# A minibinder for a Sphingobium C40 family peptidase

The target is a C40 family peptidase from Sphingobium, possibly a single domain of it.

Target sequence: MSIGERIAAEALALVGTPFRLRGRDPRTGLDCVGLAMVAFGRAGLPVIEPPAYQLRGTSYRRAETVLGQAGLVDGQGDRPGDLVMVESGPMQLHLMIRANAGHVHAHAGLGRIVMMPGPSIWPVLGVWRAE

Starting binder: MTNEEKYELLKKEMKETISFLEDYIKKHPPDDDLTIFAKDQLQEIKETKKYISPSQPELILFYLEVLRRVKKRLQ

In silico complex, binder last:
Amino acid sequence: MSIGERIAAEALALVGTPFRLRGRDPRTGLDCVGLAMVAFGRAGLPVIEPPAYQLRGTSYRRAETVLGQAGLVDGQGDRPGDLVMVESGPMQLHLMIRANAGHVHAHAGLGRIVMMPGPSIWPVLGVWRAE
Amino acid sequence: MTNEEKYELLKKEMKETISFLEDYIKKHPPDDDLTIFAKDQLQEIKETKKYISPSQPELILFYLEVLRRVKKRLQ
């Protein structure tokens, strides 16, 4: 399996994990940052900690800096394991992980990590890829 | 149901859920955790409404469940 396929597999294994704002531990809950950290860590990559941007702001430039320093490159959002940043509302940013059938992300409304089917319907602001 | 019928149901449910959330926010303290949740979900639903289409039946079904769960949490 490619590194991207490993990341996507780890993200999919986290589907059903409870949502918790600022959550970093799958035993107690995760937000979108926690999801990315755990999926990348379990895939064998260095720990990443994207800036806290869930639900309340725009930090694209900060995410670009942190993710670039972690060795991620620009992606297209079309491969498993791509990190996809979207704008899910005014000043609401989310980080999702591309999988074959859709995107894995932490959904506050559903209260858990979910796989949202198909291409992103929310505007994409940036994509990062592990190689 | 056909894909068009699913889409029309979703539009109806979004309109009803938006109204429900607006009323909830109006009637509850703004710093309460459930009020904050309602505000965040309202913003997401409004954004999703801009882009969702009849050609995405799996996403339509997914979002119908989102609407149901959001309302249930606030009842």

All structures and binding outcomes here are computational predictions, and none has been measured.

## Around target H107 and the G109 loop

Q: Binder E44, on helix 2, hydrogen-bonds to target H107 and packs against both H107 and W122. Is E44Q predicted to make the binder stick better?

A: No, predicted binding is far worse, and the starting design remains the baseline. The variant cannot be placed reliably on the target. Glutamine has the same reach and can still hydrogen-bond, so the negative charge, or having both oxygens as acceptors, probably matters.

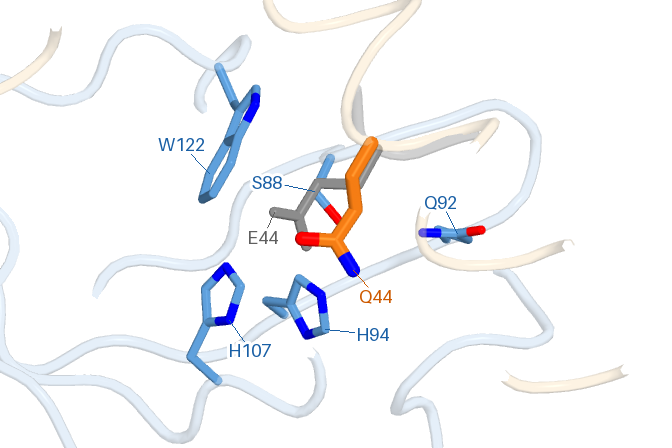
E44Q overlaid on the baseline pose near target H107 and W122, with the old side chain gray, the new one orange and target residues blue. These views use one predicted model apiece and draw its polar contacts as dashes; some don't hold up in repeat predictions, and the text doesn't count them.

Q: Binder F37 rests on target G109 and binder Y51 on target I121 and P123, while binder R69 touches target L110 near the like-charged R112. Would F37Y, Y51F and R69D together likely compromise the binder's hold?

A: Yes, the predicted hold is far weaker, with no dependable binding arrangement. The design adds a hydroxyl, removes another and reverses a charge, and this result cannot separate their effects.

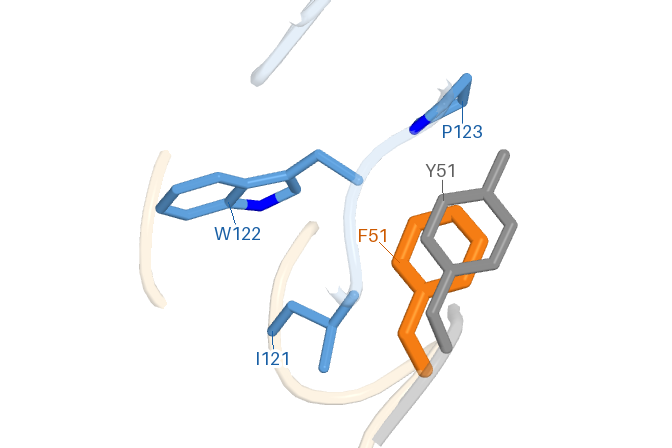
Y51F beside target I121, W122 and P123.

Q: Binder V66, on helix 3, sits against target H107 and L110. Is V66I expected to improve binding, or is it a liability?

A: It is a large predicted liability. I66 touches the same residues, but binder Y51 loses contact with target I121. The extra carbon may shift the binder in a spot that valine already fills.

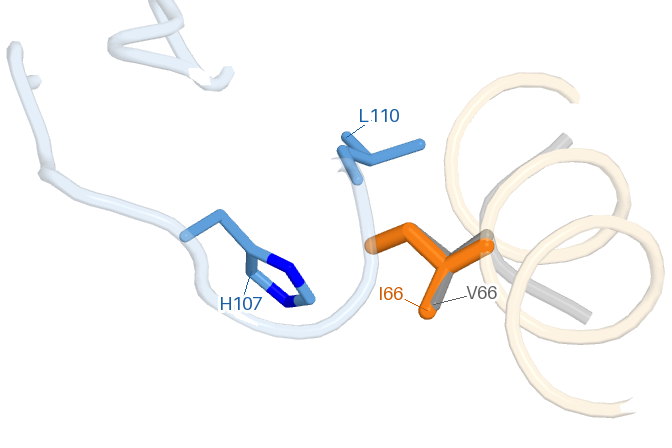
V66I beside target H107 and L110.

Q: Binder F37, on helix 2, lies against target G109. Does F37Y alone confer improved recognition in the model?

A: No, predicted recognition is far worse, and no trustworthy pose emerges. The added hydroxyl may lack room or a partner beside this loop. This substitution could by itself account for the earlier triple's result, which leaves Y51F and R69D unjudged.

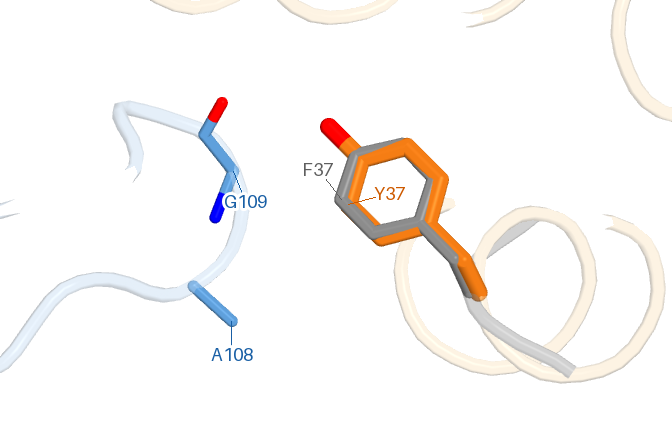
F37Y overlaid on the baseline pose near target A108 and G109.

## The C-terminal part of helix 3

Q: Binder R69 leans on target L110, close to the positive charge of target R112. R69E: keep or toss, going by predicted binding?

A: Keep; predicted binding improves, and this design becomes the baseline. E69 still leans on L110. The new contacts come from binder E65, a helical turn away, which now packs against L110 and forms a salt bridge with R112. Reversing the charge probably relieves repulsion and lets this part of the helix settle against the target.

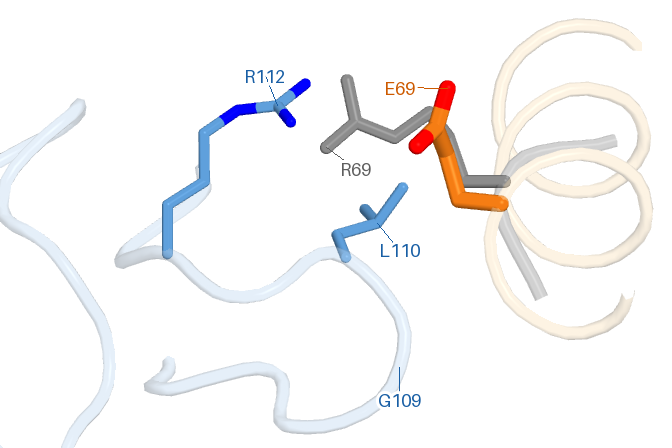
R69E beside target G109, L110 and R112.

Q: Binder V70 rests on target G109. Does V70D make the binder stick better in the prediction?

A: No, computed binding is far worse, and the model finds no convincing placement. An acid helped next door, but here a carboxylate may be shielded from water with no positive partner to compensate.

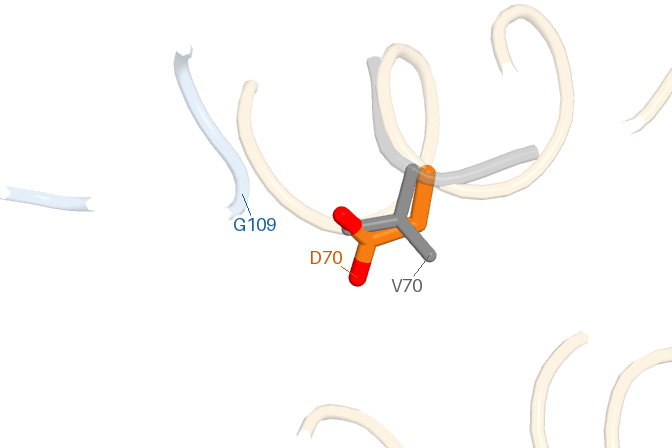
V70D overlaid on the baseline pose near target G109.

Q: Binder E69 contacts target L110. Would E69H likely compromise the hold on the target?

A: Yes, the predicted hold weakens, so E69 stays. H69 still touches L110, but binder E65 no longer does. Histidine is mostly neutral, which suggests that a negative charge near target R112 offers more than the mere removal of arginine.

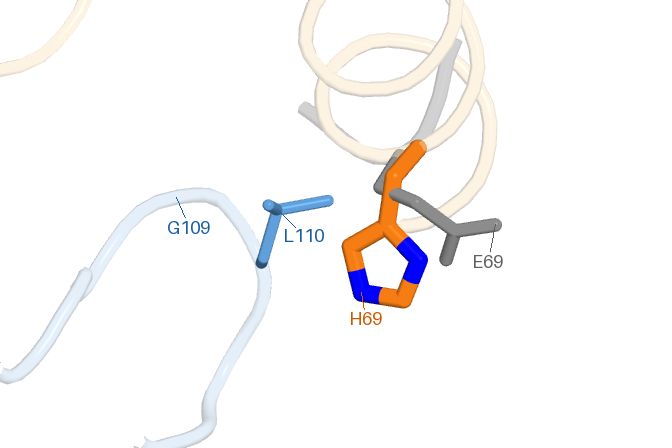
E69H beside target G109 and L110.

## Facing the target's V114–P117 strand

Q: Binder F62, on helix 3, spreads over target L110, V114, M116 and P117. Is F62L a predicted improvement or a liability?

A: It is a major liability in the model. L62 meets target V15 and M115 instead, and binder E47, Y51 and E69 lose their contacts with target G89, P123 and L110, respectively. The binder appears to have shifted, perhaps because leucine cannot cover this nonpolar patch as a flat ring does.

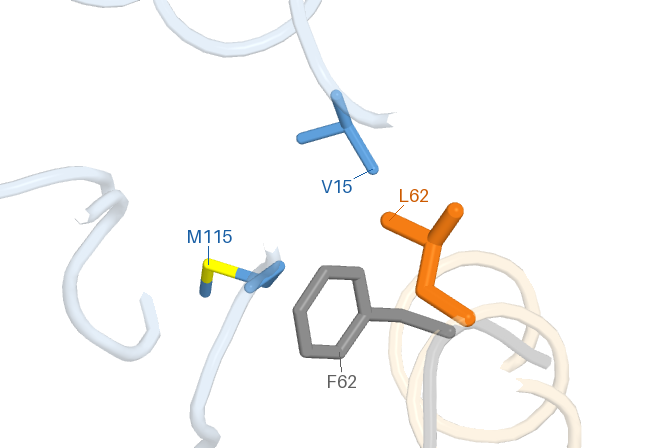
F62L near target V15 and M115, with the old binder overlaid on the new pose.

Q: With binder F62 back on that same patch, does F62R confer improved recognition in the model?

A: No, predicted recognition drops sharply, and the binder has no reliable pose. Arginine is large, but it probably loses the ring's fit while putting a charge among nonpolar side chains.

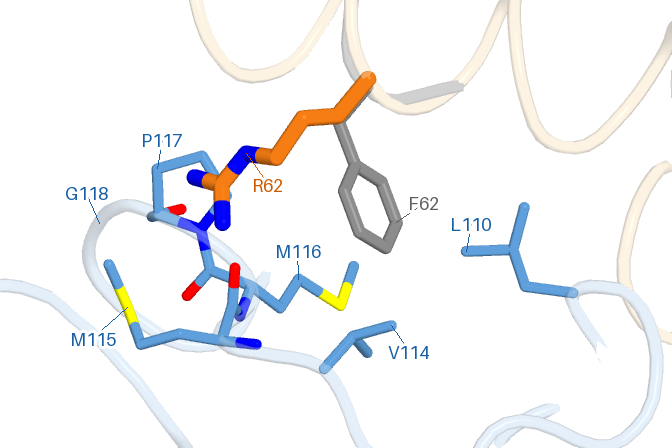
F62R overlaid on the baseline pose near target L110, V114, M116 and P117.

## Along helix 2 and across to helix 3

Q: Binder Q41 grazes target H107, A108 and G109. Binder Y51 covers target I121 and P123, and binder V66 meets target H107 and L110. Q41T, Y51V and V66I: keep or toss, by predicted binding?

A: Toss; predicted binding is far worse, and the complex is too uncertain to read contacts from. V66I was already harmful alone, so little can be concluded about the other two substitutions.

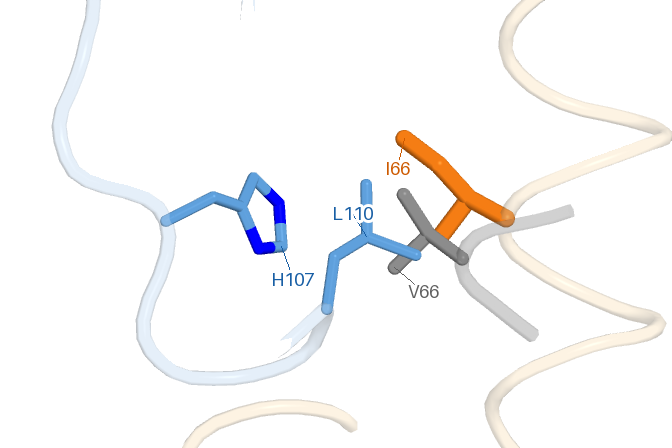
V66I beside target H107 and L110.

Q: Binder Q41 skims target H107 through G109, binder E44 hydrogen-bonds to target H107 and touches W122, and binder V70 lies on target G109. Are Q41L, E44D and V70N expected to make the binder stick better?

A: No, predicted binding is much worse, without a credible pose. Aspartate keeps the charge but may be too short to reach H107, and asparagine puts a polar group beside G109. Either could contribute, as could Q41L.

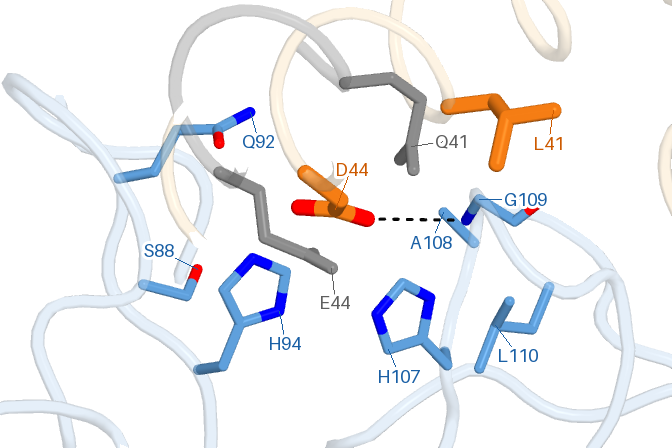
E44D and Q41L near target Q92, H107, A108 and G109.

Q: Binder E47, on helix 2, packs against target S88, G89 and W122. Would E47T likely compromise the binder's hold?

A: Unlikely; the predicted hold tightens, and E47T joins R69E in the baseline. T47 touches only S88, so added contacts do not explain the gain. A short, neutral side chain may fit more easily, or avoid an unfavorable charge near target E87.

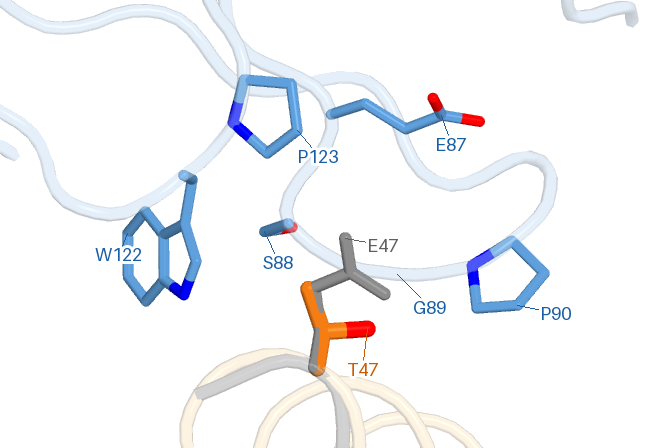
E47T beside target E87, S88, G89 and W122.

Q: Binder Y51 lies on target I121 and P123, binder L59 on target M116 and I121, and binder V70 on target G109. Do Y51R, L59Y and V70T improve predicted binding, or are they a liability?

A: They are a large predicted liability, despite several new contacts. R51 keeps the old partners and hydrogen-bonds to the backbone of target I121, while Y59 also reaches target P117. Binder D40 gains packing on target Q92, and binder T47 a hydrogen bond to the target's S88 backbone. However, T70 only brushes G109, and binder E44 stops packing against target H107. The fit around H107 may outweigh the gains, though no single substitution can be blamed.

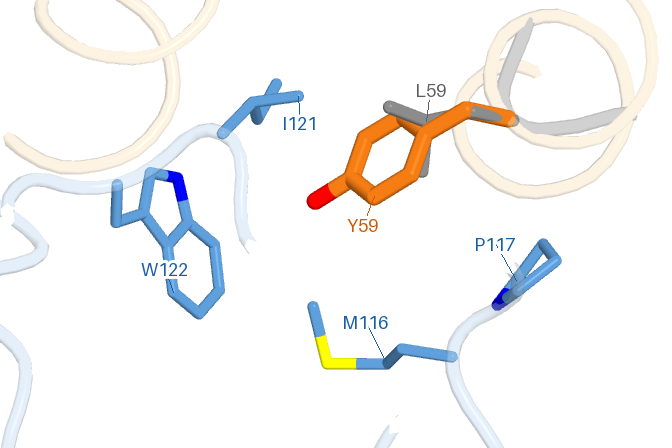
L59Y beside target M116, P117, I121 and W122.

## Helix 3 and the loops it faces

Q: Binder F62 covers target L110, V114, M116 and P117. Binder Y63 touches target W122, and binder R73 just reaches target A108. Do F62Y, Y63F and R73K confer improved recognition in the model?

A: Yes, predicted recognition improves, and all three enter the baseline. Y62 keeps the ring's contacts and adds a hydrogen bond to target H105. F63 packs against target M116 and I121 as well as W122, while K73 remains marginal. Binder Q41 and V70 no longer pack on target G109. The two aromatic changes plausibly put a hydroxyl where it has a partner and remove one from nonpolar surroundings, but neither is tested alone.

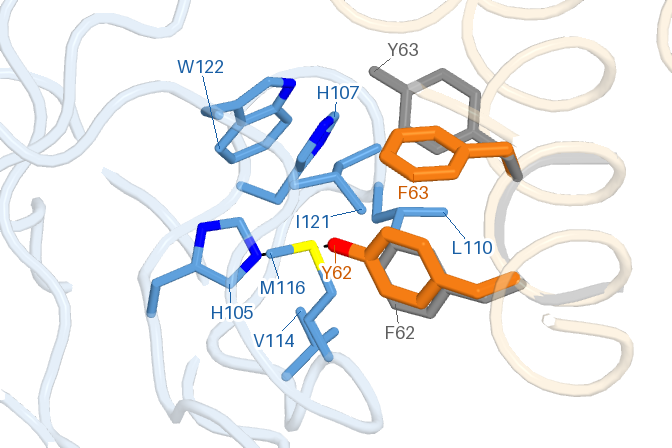
F62Y and Y63F among target H105, L110, V114, M116, I121 and W122.

Q: Binder F37 rests on target A108 and G109. Binder E65 touches target L110 and forms a salt bridge with R112, and binder V66 meets target H107 and L110. F37I, E65R and V66K: keep or toss, as predicted?

A: Toss; computed binding is far worse. I37 retains only A108, R65 loses the salt bridge and scarcely reaches L110 or R112, and K66 keeps valine's partners. Binder E44 and L59 lose packing on target H107 and I121, respectively. Positive charge near R112 is a plausible cause, though the lost ring may also count.

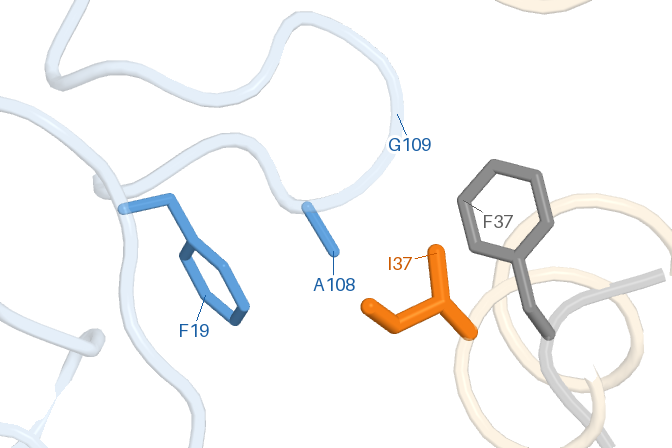
F37I near target F19, A108 and G109.

Q: Binder T48 packs against target I121 and hydrogen-bonds to W122. Binder L59 meets target M116, P117 and I121, and binder V70 now only grazes target G109. Are T48V, L59I and V70S predicted to make the binder stick better?

A: No, predicted binding is far worse. V48 still touches I121 but has no hydroxyl to bond with W122, while I59 and S70 keep their predecessors' contacts. Binder F37 loses target A108, binder D40 its backbone hydrogen bond with target Q92, and binder E44 its packing on target H107. Losing the bond to W122 may loosen helix 2, although the other substitutions could contribute.

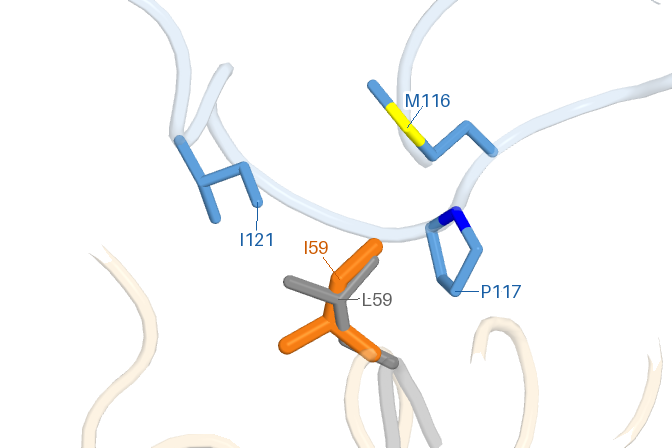
L59I beside target M116, P117 and I121.

## What the predictions favor

The best design carries E47T, F62Y, Y63F, R69E and R73K. It is predicted to bind far better than the start, with a confidently modelled interface.

Final binder: MTNEEKYELLKKEMKETISFLEDYIKKHPPDDDLTIFAKDQLQEIKTTKKYISPSQPELILYFLEVLREVKKKLQ

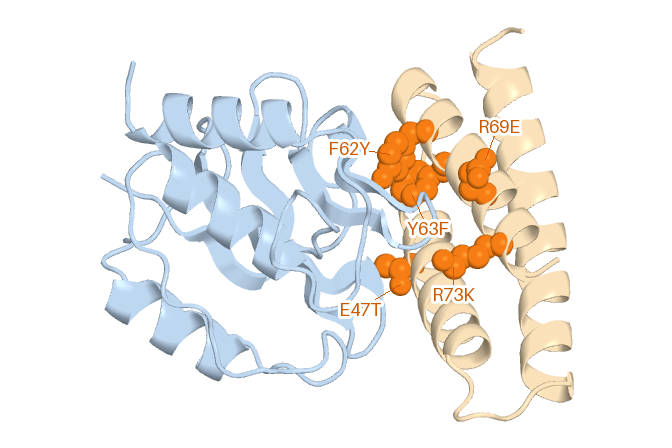
The final complex, with the target pale blue, the binder pale orange and side chains that differ from the start as orange spheres.

On helix 2, the predictions favor glutamate at binder position 44 for target H107, phenylalanine at 37 against target A108 and G109, and threonine over glutamate at 47. The best design also keeps D40 for a salt bridge with target R56, T48 for a hydrogen bond to target W122, and Y51 over target I121 and P123.

On helix 3, they favor an aromatic ring at binder position 62, where tyrosine can also reach target H105. Binder L59 and F63 supply nonpolar packing around target M116 and I121. Valine suits position 66, and glutamates at 65 and 69 suit the surroundings of target R112.

The predictions argue against positive charge near target R112, extra bulk at binder position 66, leucine or arginine at 62, glutamine at 44 and tyrosine at 37. Every design with a polar residue at 70 also fares poorly, though only aspartate is tested alone. Even the smallest substitution can upset this modelled interface, and more contacts do not guarantee better predicted binding.